Researcher: The target is a histidine kinase from Phenylobacterium sp., possibly a single domain of it: MAEQDGPAAESASEVRHRTANTLQLLATLARMRGQRSTDAEARRQMVWMAEAIGALGALERQRAADGVDFGAYLNDMAPVWRRRRAGQEIEVRVEAGSLKVRDQAASTLALVTGELIANALTHGLRDDPPPVLRISLDRDGETDIVLTVSDNGPGLPGAALREGFGLWLARSLAAQVRGKLTMAAAPGGGVRAELRFPL

The starting design is a 77-residue minibinder: MSRNKELYEVLQELAYKKFVHIFENDGISDVAPVDFDDDDDVDDFLKAFDDKISDSEKEIIKAFKEYAKDIKEVFLD

Folding the sequences together gives this model.
């Protein structure tokens, strides 16, 4: 049981900051463990975990009494994604206003978003034209939210794409929020991933 | 459930999903969940599958085991 009388009652803001700082520490520790490993795959998996934990930490900063402002989260993460590709900044455009999601969905959505962005950065971008990543969050009607991640890369091949772990995980997590994840060619080139889920 | 316990469970689920994926790629299905914060459970698993998984996969599992200790120490005291 983790619910305890700890120090004198902290404000919700103080708890949120402690949780975010704790997650940042864990992300740092995961990176350090990866750096000490001589095995390249173990290093990659610890980096993957560190990135997931860092995203959850950034998400905690957007938590409020009536849910989590996922639009604000996406905007806060843009600088992180701009530097994700080693040795090169990419253009990241976030088109998201303030939009609250339920607490129960927020962590799952942050993790789905991270996997979609990792997929775009790994398979969807090239140096010419310069890489651009677009993320949008919109309300569709009164009941649905649409999250879109698109790139300006080579697009979908004419043959079926092979699904790696990241996309498999994104689909599994999308189901937890009763969402539908689809992939299609983006207008003007590249791939557009769309997660539609109920509010 | 406290927020720390919720986050702990999310992180354990992520580690478990990666773990299952690694073994499915090696054609090993029906792997029972491994409790990463139980040293004996992880060590028993590594011994049982020593000749079925790669050295790299063993290093990944060991890294997750050590990291589970960090998570527990930071979140659950």
């Amino acid at each position: 049981m983790a619910e305890q009388d700890g120090p004198a009652a902290e404000s919700a803001s103080e708890v949120r900051h402690r949780t975010a700082n704790t997650l940042q520490l864990l992300a740092t520790l995961a990176r350090m463990r990866g750096q000490r490993s001589t095995d390249a795959e173990a290093r990659r998996q610890m980096v993957w975990m560190a990135e997931a934990i860092g995203a959850l930490g950034a998400l905690e900063r957007q938590r409020a009494a009536d849910g989590v402002d996922f639009g604000a989260y996406l905007n806060d993460m843009a600088p992180v994604w701009r530097r994700r590709r080693a040795g090169q900044e990419i253009e990241v455009r976030v088109e998201a206003g303030s939009l609250k999601v339920r607490d129960q969905a927020a962590s799952t959505l942050a993790l789905v978003t991270g996997e979609l962005i990792a997929n775009a950065l790994t398979h969807g971008l090239r140096d010419d034209p310069p890489p651009v990543l677009r993320i949008s969050l919109d309300r569709d009607g009164e009941t649905d939210i649409v999250l879109t991640v698109s790139d300006n890369g080579p697009g979908l091949p004419g043959a079926a794409l092979r699904e790696g772990f990241g996309l498999w995980l994104a689909r599994s997590l999308a189901a937890q929020v009763r969402g539908k994840l689809t992939m299609a060619a983006a207008p003007g080139g590249g791939v557009r991933a769309e997660l539609r889920f109920p509010l | 459930m406290s927020r720390n316990k919720e986050l702990y469970e999310v992180l354990q689920e992520l580690a478990y999903k990666k773990f299952v994926h690694i073994f499915e790629n090696d054609g090993i299905s029906d792997v029972a969940p491994v409790d990463f914060d139980d040293d004996d459970d992880v060590d028993d698993f590594l011994k049982a599958f020593d000749d079925k998984i790669s050295d790299s996969e063993k290093e990944i599992i060991k890294a997750f085991k050590e990291y589970a200790k960090d998570i527990k120490e930071v979140f659950l005291d």

How does it sit?

Modeller: Every structure and binding effect described here is a computed prediction, not a measurement. The binder uses its first and third helices. On the first, Leu14, Lys17 and His21 cover a patch that includes the target's Trp48, Phe165, Trp168 and Leu169, while Arg3 forms a salt bridge with target Glu60. The third runs from the target's Asp39, across Met46 and Met49, to Leu26 and Thr22.

Researcher: With that as the template, what does the change Phe64Leu do?

Modeller: The modelled interface deteriorates. The binder's phenylalanine lies against the target's Gln45 and Met46, whereas leucine only grazes Met49. The smaller side chain probably cannot fill the space the ring occupies.

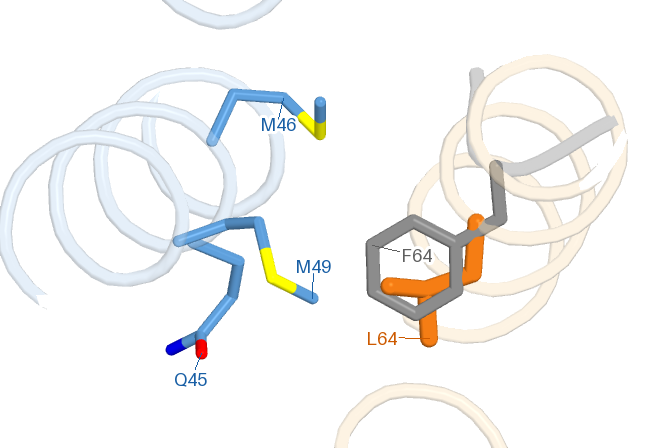
Phe64Leu beside target Gln45, Met46 and Met49, with the old side chain gray, the new one orange and the target's residues blue. In every panel, a dashed line is a polar contact in that particular model; the text follows the consensus of the predictions, so the two can differ.

Researcher: What about Ile60Ser with Phe75Gln?

Modeller: This mutant's modelled interface deteriorates. Ile60 rests against the target's Glu41, Ala42 and Gln45, which serine hardly reaches. Phe75 covers target Thr22, Leu23 and Leu26, while glutamine finds no lasting partner. Both changes give up nonpolar contact, so either could be responsible.

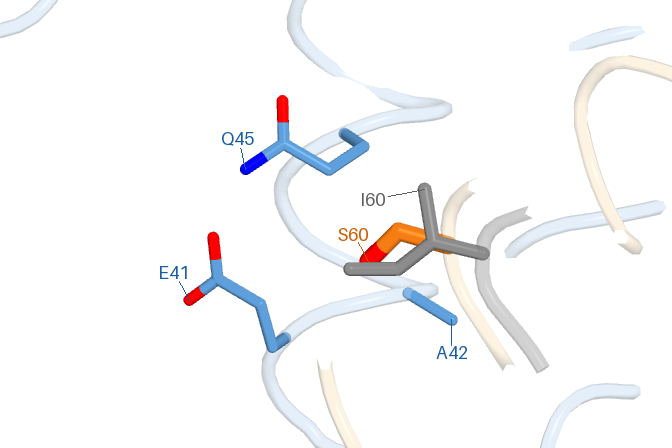
Ile60Ser with target Glu41, Ala42 and Gln45.

Researcher: And Glu59Lys together with Tyr67Phe?

Modeller: The modelled interface improves, and this mutant becomes the template. Binder position 59 stays against the target's Asp39, but no longer brings a like charge to it. Phe67 gives up tyrosine's hydrogen bond to the backbone of target Leu26 and its contact with Arg33, yet keeps nonpolar neighbours including Ala30, Met46, Met49 and Ile53. That bond seems dispensable, though the two changes cannot be credited separately.

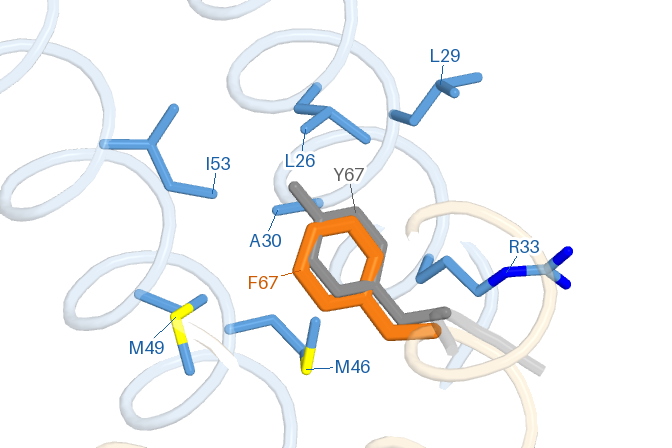
Tyr67Phe among target Leu26, Leu29, Ala30, Arg33, Met46, Met49 and Ile53.

Researcher: How does a mutant with His21Tyr, Ala63Glu and Phe67Leu fare?

Modeller: It improves the modelled interface, and all three changes enter the template. Tyr21 keeps histidine's contacts with the target's Phe165 and Trp168, reaches Gly164, and hydrogen-bonds to the backbone of Phe165. Glu63 lies against target Met46, as alanine does. Leu67 touches less than phenylalanine but retains target Ala30, Met46 and Met49. Tyrosine's added grip on the loop is a plausible contributor, but it is not isolated.

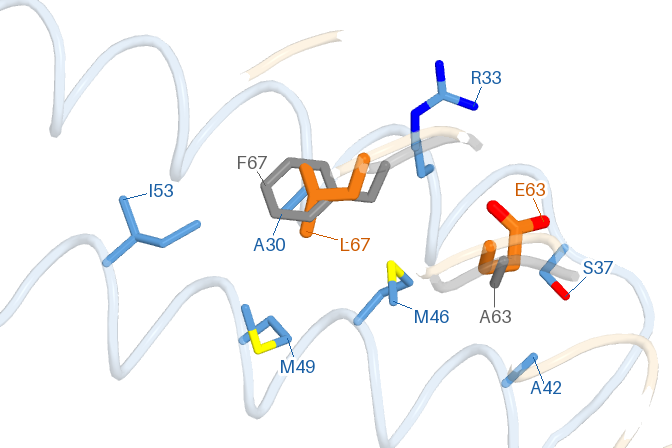
Phe67Leu and Ala63Glu near target Ala30, Arg33, Met46 and Met49.

Researcher: What happens with Ser2Thr and Lys59Ala?

Modeller: The modelled interface holds about level, so the template stays. Neither serine nor threonine at binder position 2 engages the target steadily, and Ala59 still touches target Asp39. A positive charge appears unnecessary here. If position 59 contributes to the earlier gain, losing the glutamate may be what matters.

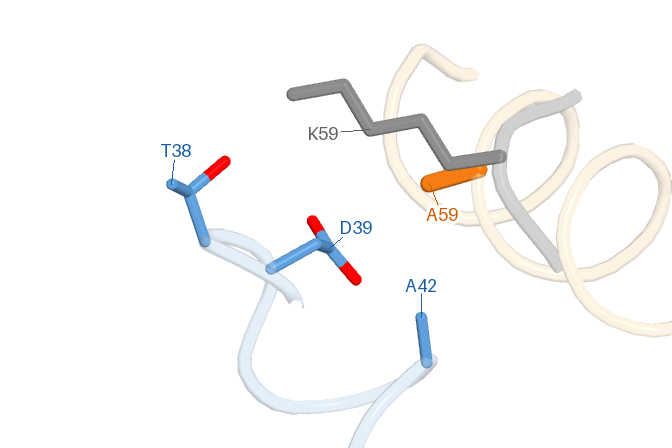
Lys59Ala beside target Thr38, Asp39 and Ala42.

Researcher: And Glu13Ala with Leu14Met?

Modeller: They leave the modelled interface much as it is, and neither is kept. Alanine loses the hydrogen bond from Glu13 to the target's Gln176. Methionine keeps leucine's contacts with target Trp48 and Leu111, trading Met49 and Leu169 for Ala52. The pocket seems to accept another nonpolar chain of similar size, although opposing effects could be cancelling.

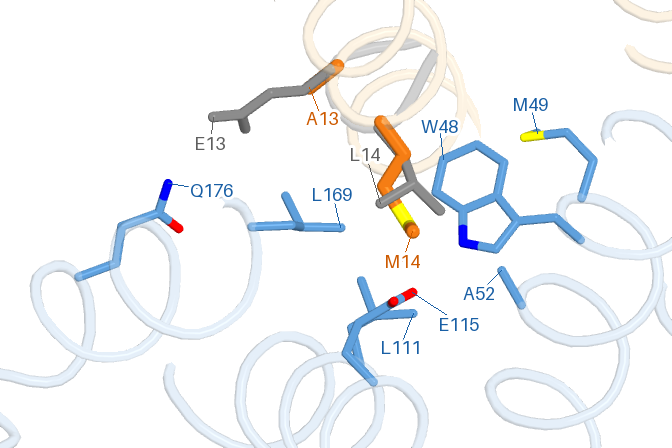
Leu14Met and Glu13Ala near target Trp48, Ala52, Leu111, Leu169 and Gln176.

Researcher: Suppose Ser2Thr is paired with Glu66Gln.

Modeller: There is no real shift in the modelled interface, and the template stands. Binder position 2 remains out of contact, and Gln66 leans on the target's Arg33 as glutamate does. That contact apparently does not need a negative charge.

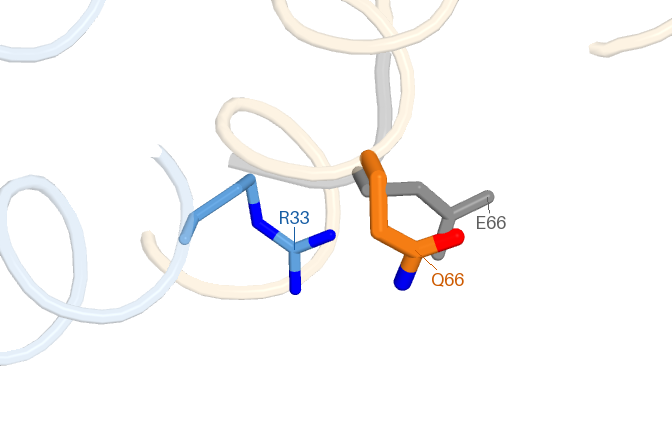
Glu66Gln beside target Arg33.

Researcher: What comes of Val10Ile and Ala15Met?

Modeller: With these the modelled interface improves, giving a new template. Like valine, Ile10 only brushes the target's Leu56, Ser107 and Leu111. Ala15 has no steady partner, but the longer methionine reaches target Met49, while the binder's Phe64 loses touch with that residue. Methionine's reach into this nonpolar patch may explain the gain, though isoleucine could share in it.

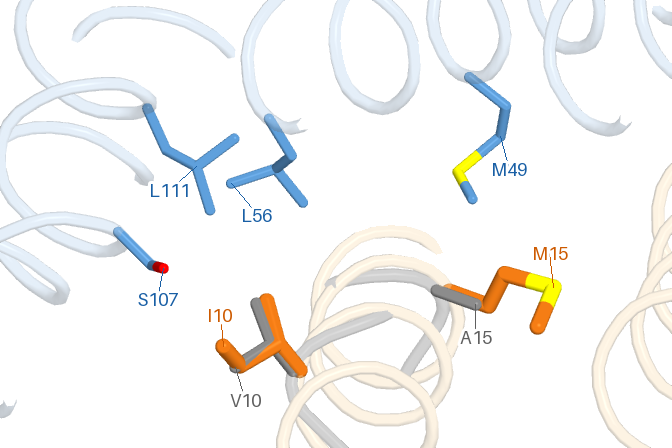
Val10Ile and Ala15Met with target Met49, Leu56, Ser107 and Leu111.

Researcher: How about Glu66Asp with Leu67Glu?

Modeller: The modelled interface deteriorates, so both are dropped. Asp66 sits closer against the target's Arg33 than Glu66 does. Glu67 forms a salt bridge with that arginine and keeps leucine's contacts with target Ala30 and Met46, but loses Met49. Charged groups are costly to remove from water, and the bridge probably does not repay placing one in this oily patch. The aspartate's share is unresolved.

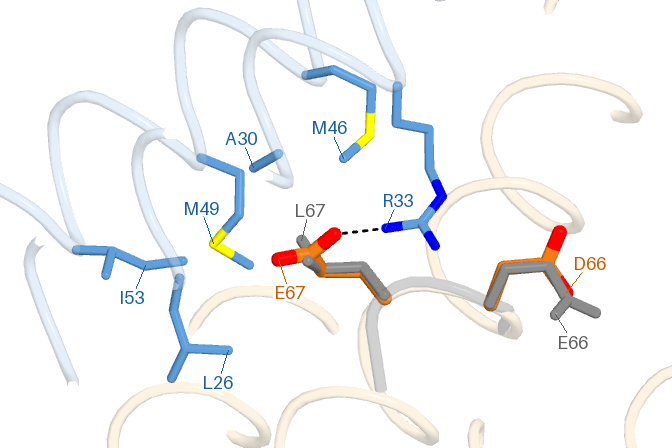
Leu67Glu and Glu66Asp near target Ala30, Arg33, Met46 and Met49.

Researcher: What does Ile60Phe do alone?

Modeller: It makes little difference to the modelled interface, and the template keeps isoleucine. The ring retains contact with the target's Ala42 and Gln45 but lets go of Glu41. There seems to be room for a larger nonpolar group, with no reward for it.

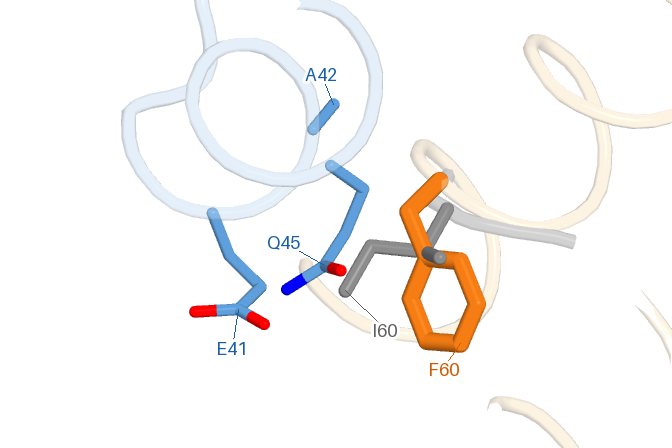
Ile60Phe with target Glu41, Ala42 and Gln45.

Researcher: And Lys17Asn?

Modeller: The modelled interface is essentially unchanged, and lysine stays. Asparagine loses lysine's hydrogen bond to the target's Ser172 but still lies against Trp168 and Leu169, which suggests that the bond adds little.

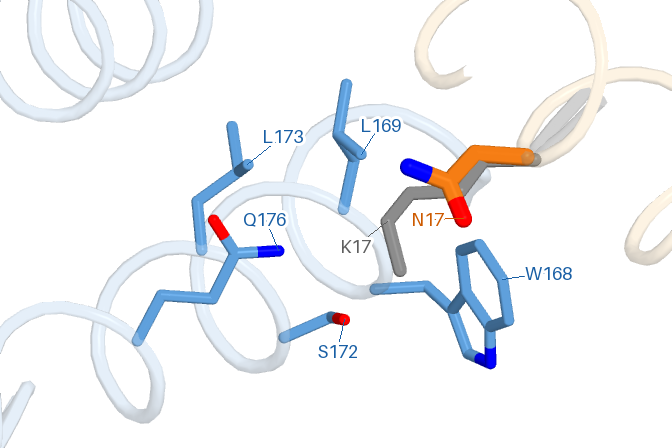
Lys17Asn near target Trp168, Leu169 and Ser172.

Researcher: What is the effect of Arg3Phe with Leu67His?

Modeller: The modelled interface deteriorates sharply, and the template is retained. Phe3 touches the target's Thr19 and Glu60, but cannot make arginine's salt bridge to Glu60 or its hydrogen bond to Ser107. His67 has the same neighbours as leucine, target Ala30, Met46 and Met49, but sets polar nitrogens among them. Either the lost polar anchor or that mismatch could be costly, and this mutant does not separate them.

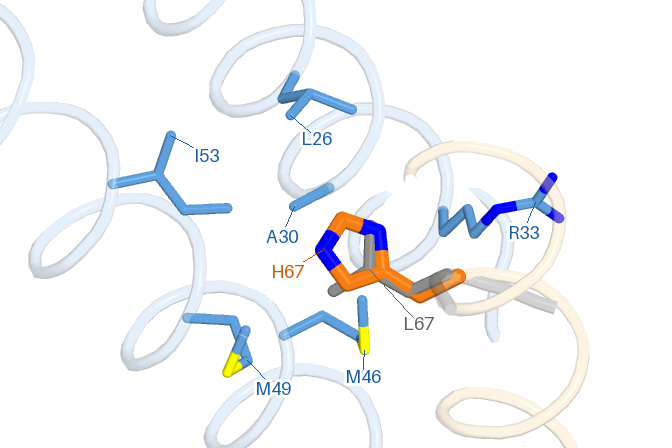
Leu67His near target Ala30, Met46 and Met49.

Researcher: How does Ile71Leu compare?

Modeller: It neither improves nor worsens the modelled interface appreciably, so Ile71 remains. Both side chains meet the target's Leu26. They are equally large and nonpolar, and the position of the branch seems unimportant.

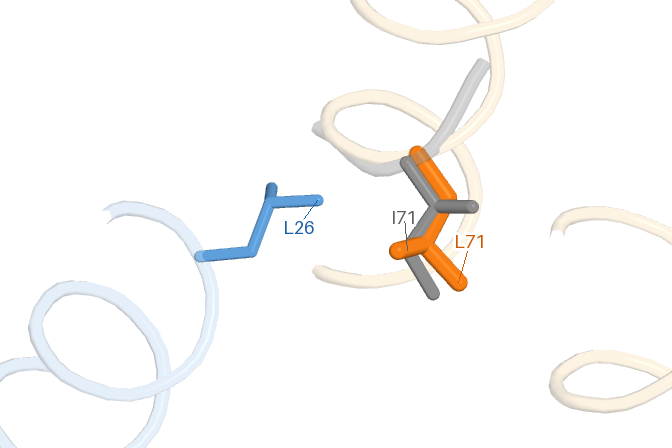
Ile71Leu beside target Leu26.

Researcher: And Glu24Leu combined with Ile71Glu?

Modeller: Here the modelled interface deteriorates severely, and neither change is kept. The prediction no longer places the binder reliably, so there are no new contacts to interpret. In the template, Glu24 only skims the target's Trp168, while Ile71 sits against Leu26. A charge facing that leucine is the likelier culprit, but Leu24 cannot be excluded.

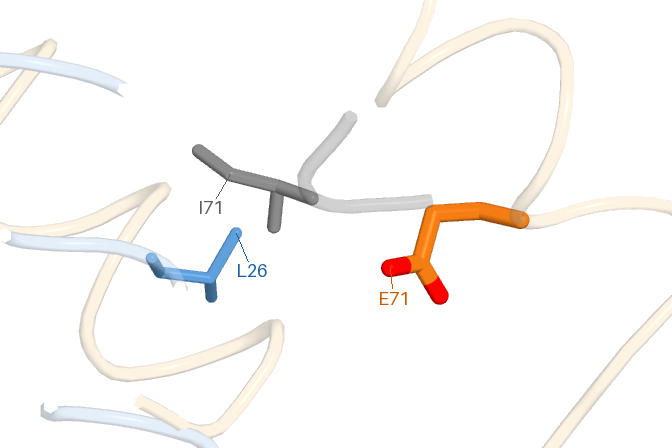
Ile71Glu beside target Leu26, with the mutant laid onto the template's pose.

Researcher: What about Phe19Val?

Modeller: The modelled interface improves, and valine joins the template. Neither side chain steadily touches the target, so direct contact does not explain the gain. Elsewhere, the binder's Leu7 moves from target Leu23 to Leu56, Arg3 settles more closely on Glu60, and Phe64 regains Met49. The smaller residue may let the binder's helices seat differently.

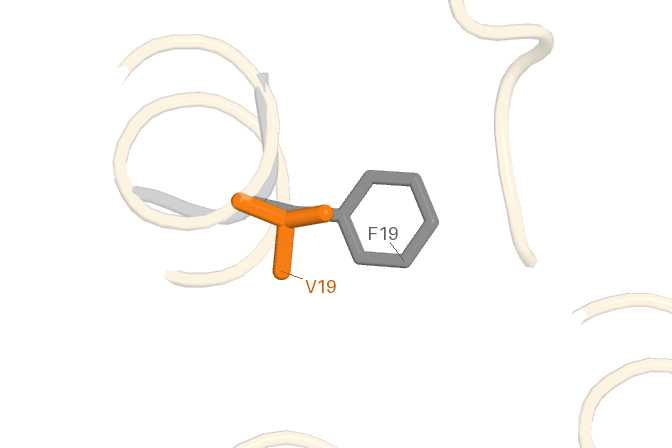
Phe19Val, with no target residue close enough to be drawn.

Researcher: Which design comes out best overall?

Modeller: That mutant, which carries Val10Ile, Ala15Met, Phe19Val, His21Tyr, Glu59Lys, Ala63Glu and Tyr67Leu relative to the start. Its modelled interface is greatly improved and is predicted with confidence. Its sequence is: MSRNKELYEILQELMYKKVVYIFENDGISDVAPVDFDDDDDVDDFLKAFDDKISDSEKKIIKEFKELAKDIKEVFLD

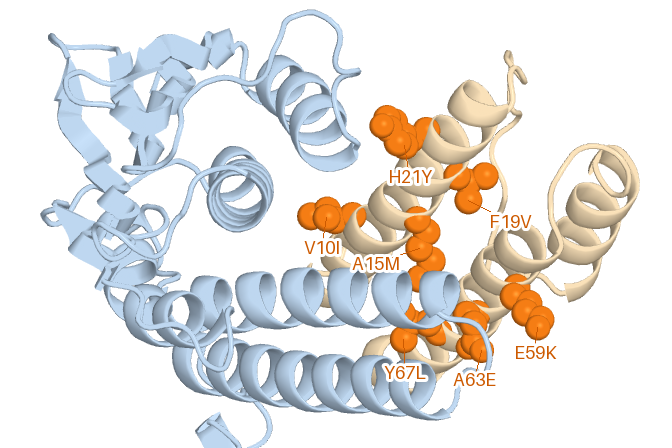
The whole final complex, with the target pale blue, the binder pale orange and the side chains that differ from the start as orange spheres.

Researcher: So what does this target want from a binder?

Modeller: The predictions favor a nonpolar core spread over two helices. On the third, that means phenylalanine rather than leucine at binder position 64, leucine or phenylalanine at 67 against target Met46 and Met49, and isoleucine or leucine at 71 against Leu26. The best design also keeps sizeable nonpolar residues at 60 and 75. On the first helix, it has leucines at 7, 11 and 14, methionine at 15 reaching target Met49, and tyrosine at 21 holding the loop around Phe165. Away from the interface, valine is preferred to phenylalanine at 19.

At the rim, binder Arg3 seems worth keeping opposite target Glu60, and a non-acidic residue at 59 suits Asp39, while 13, 17 and 66 appear more forgiving. The predictions argue against shrinking Phe64 and against polar or charged groups in the nonpolar patch, even where a salt bridge is available. The evidence at 3, 59, 67, 71 and 75 rests largely on combined changes, so it is less certain.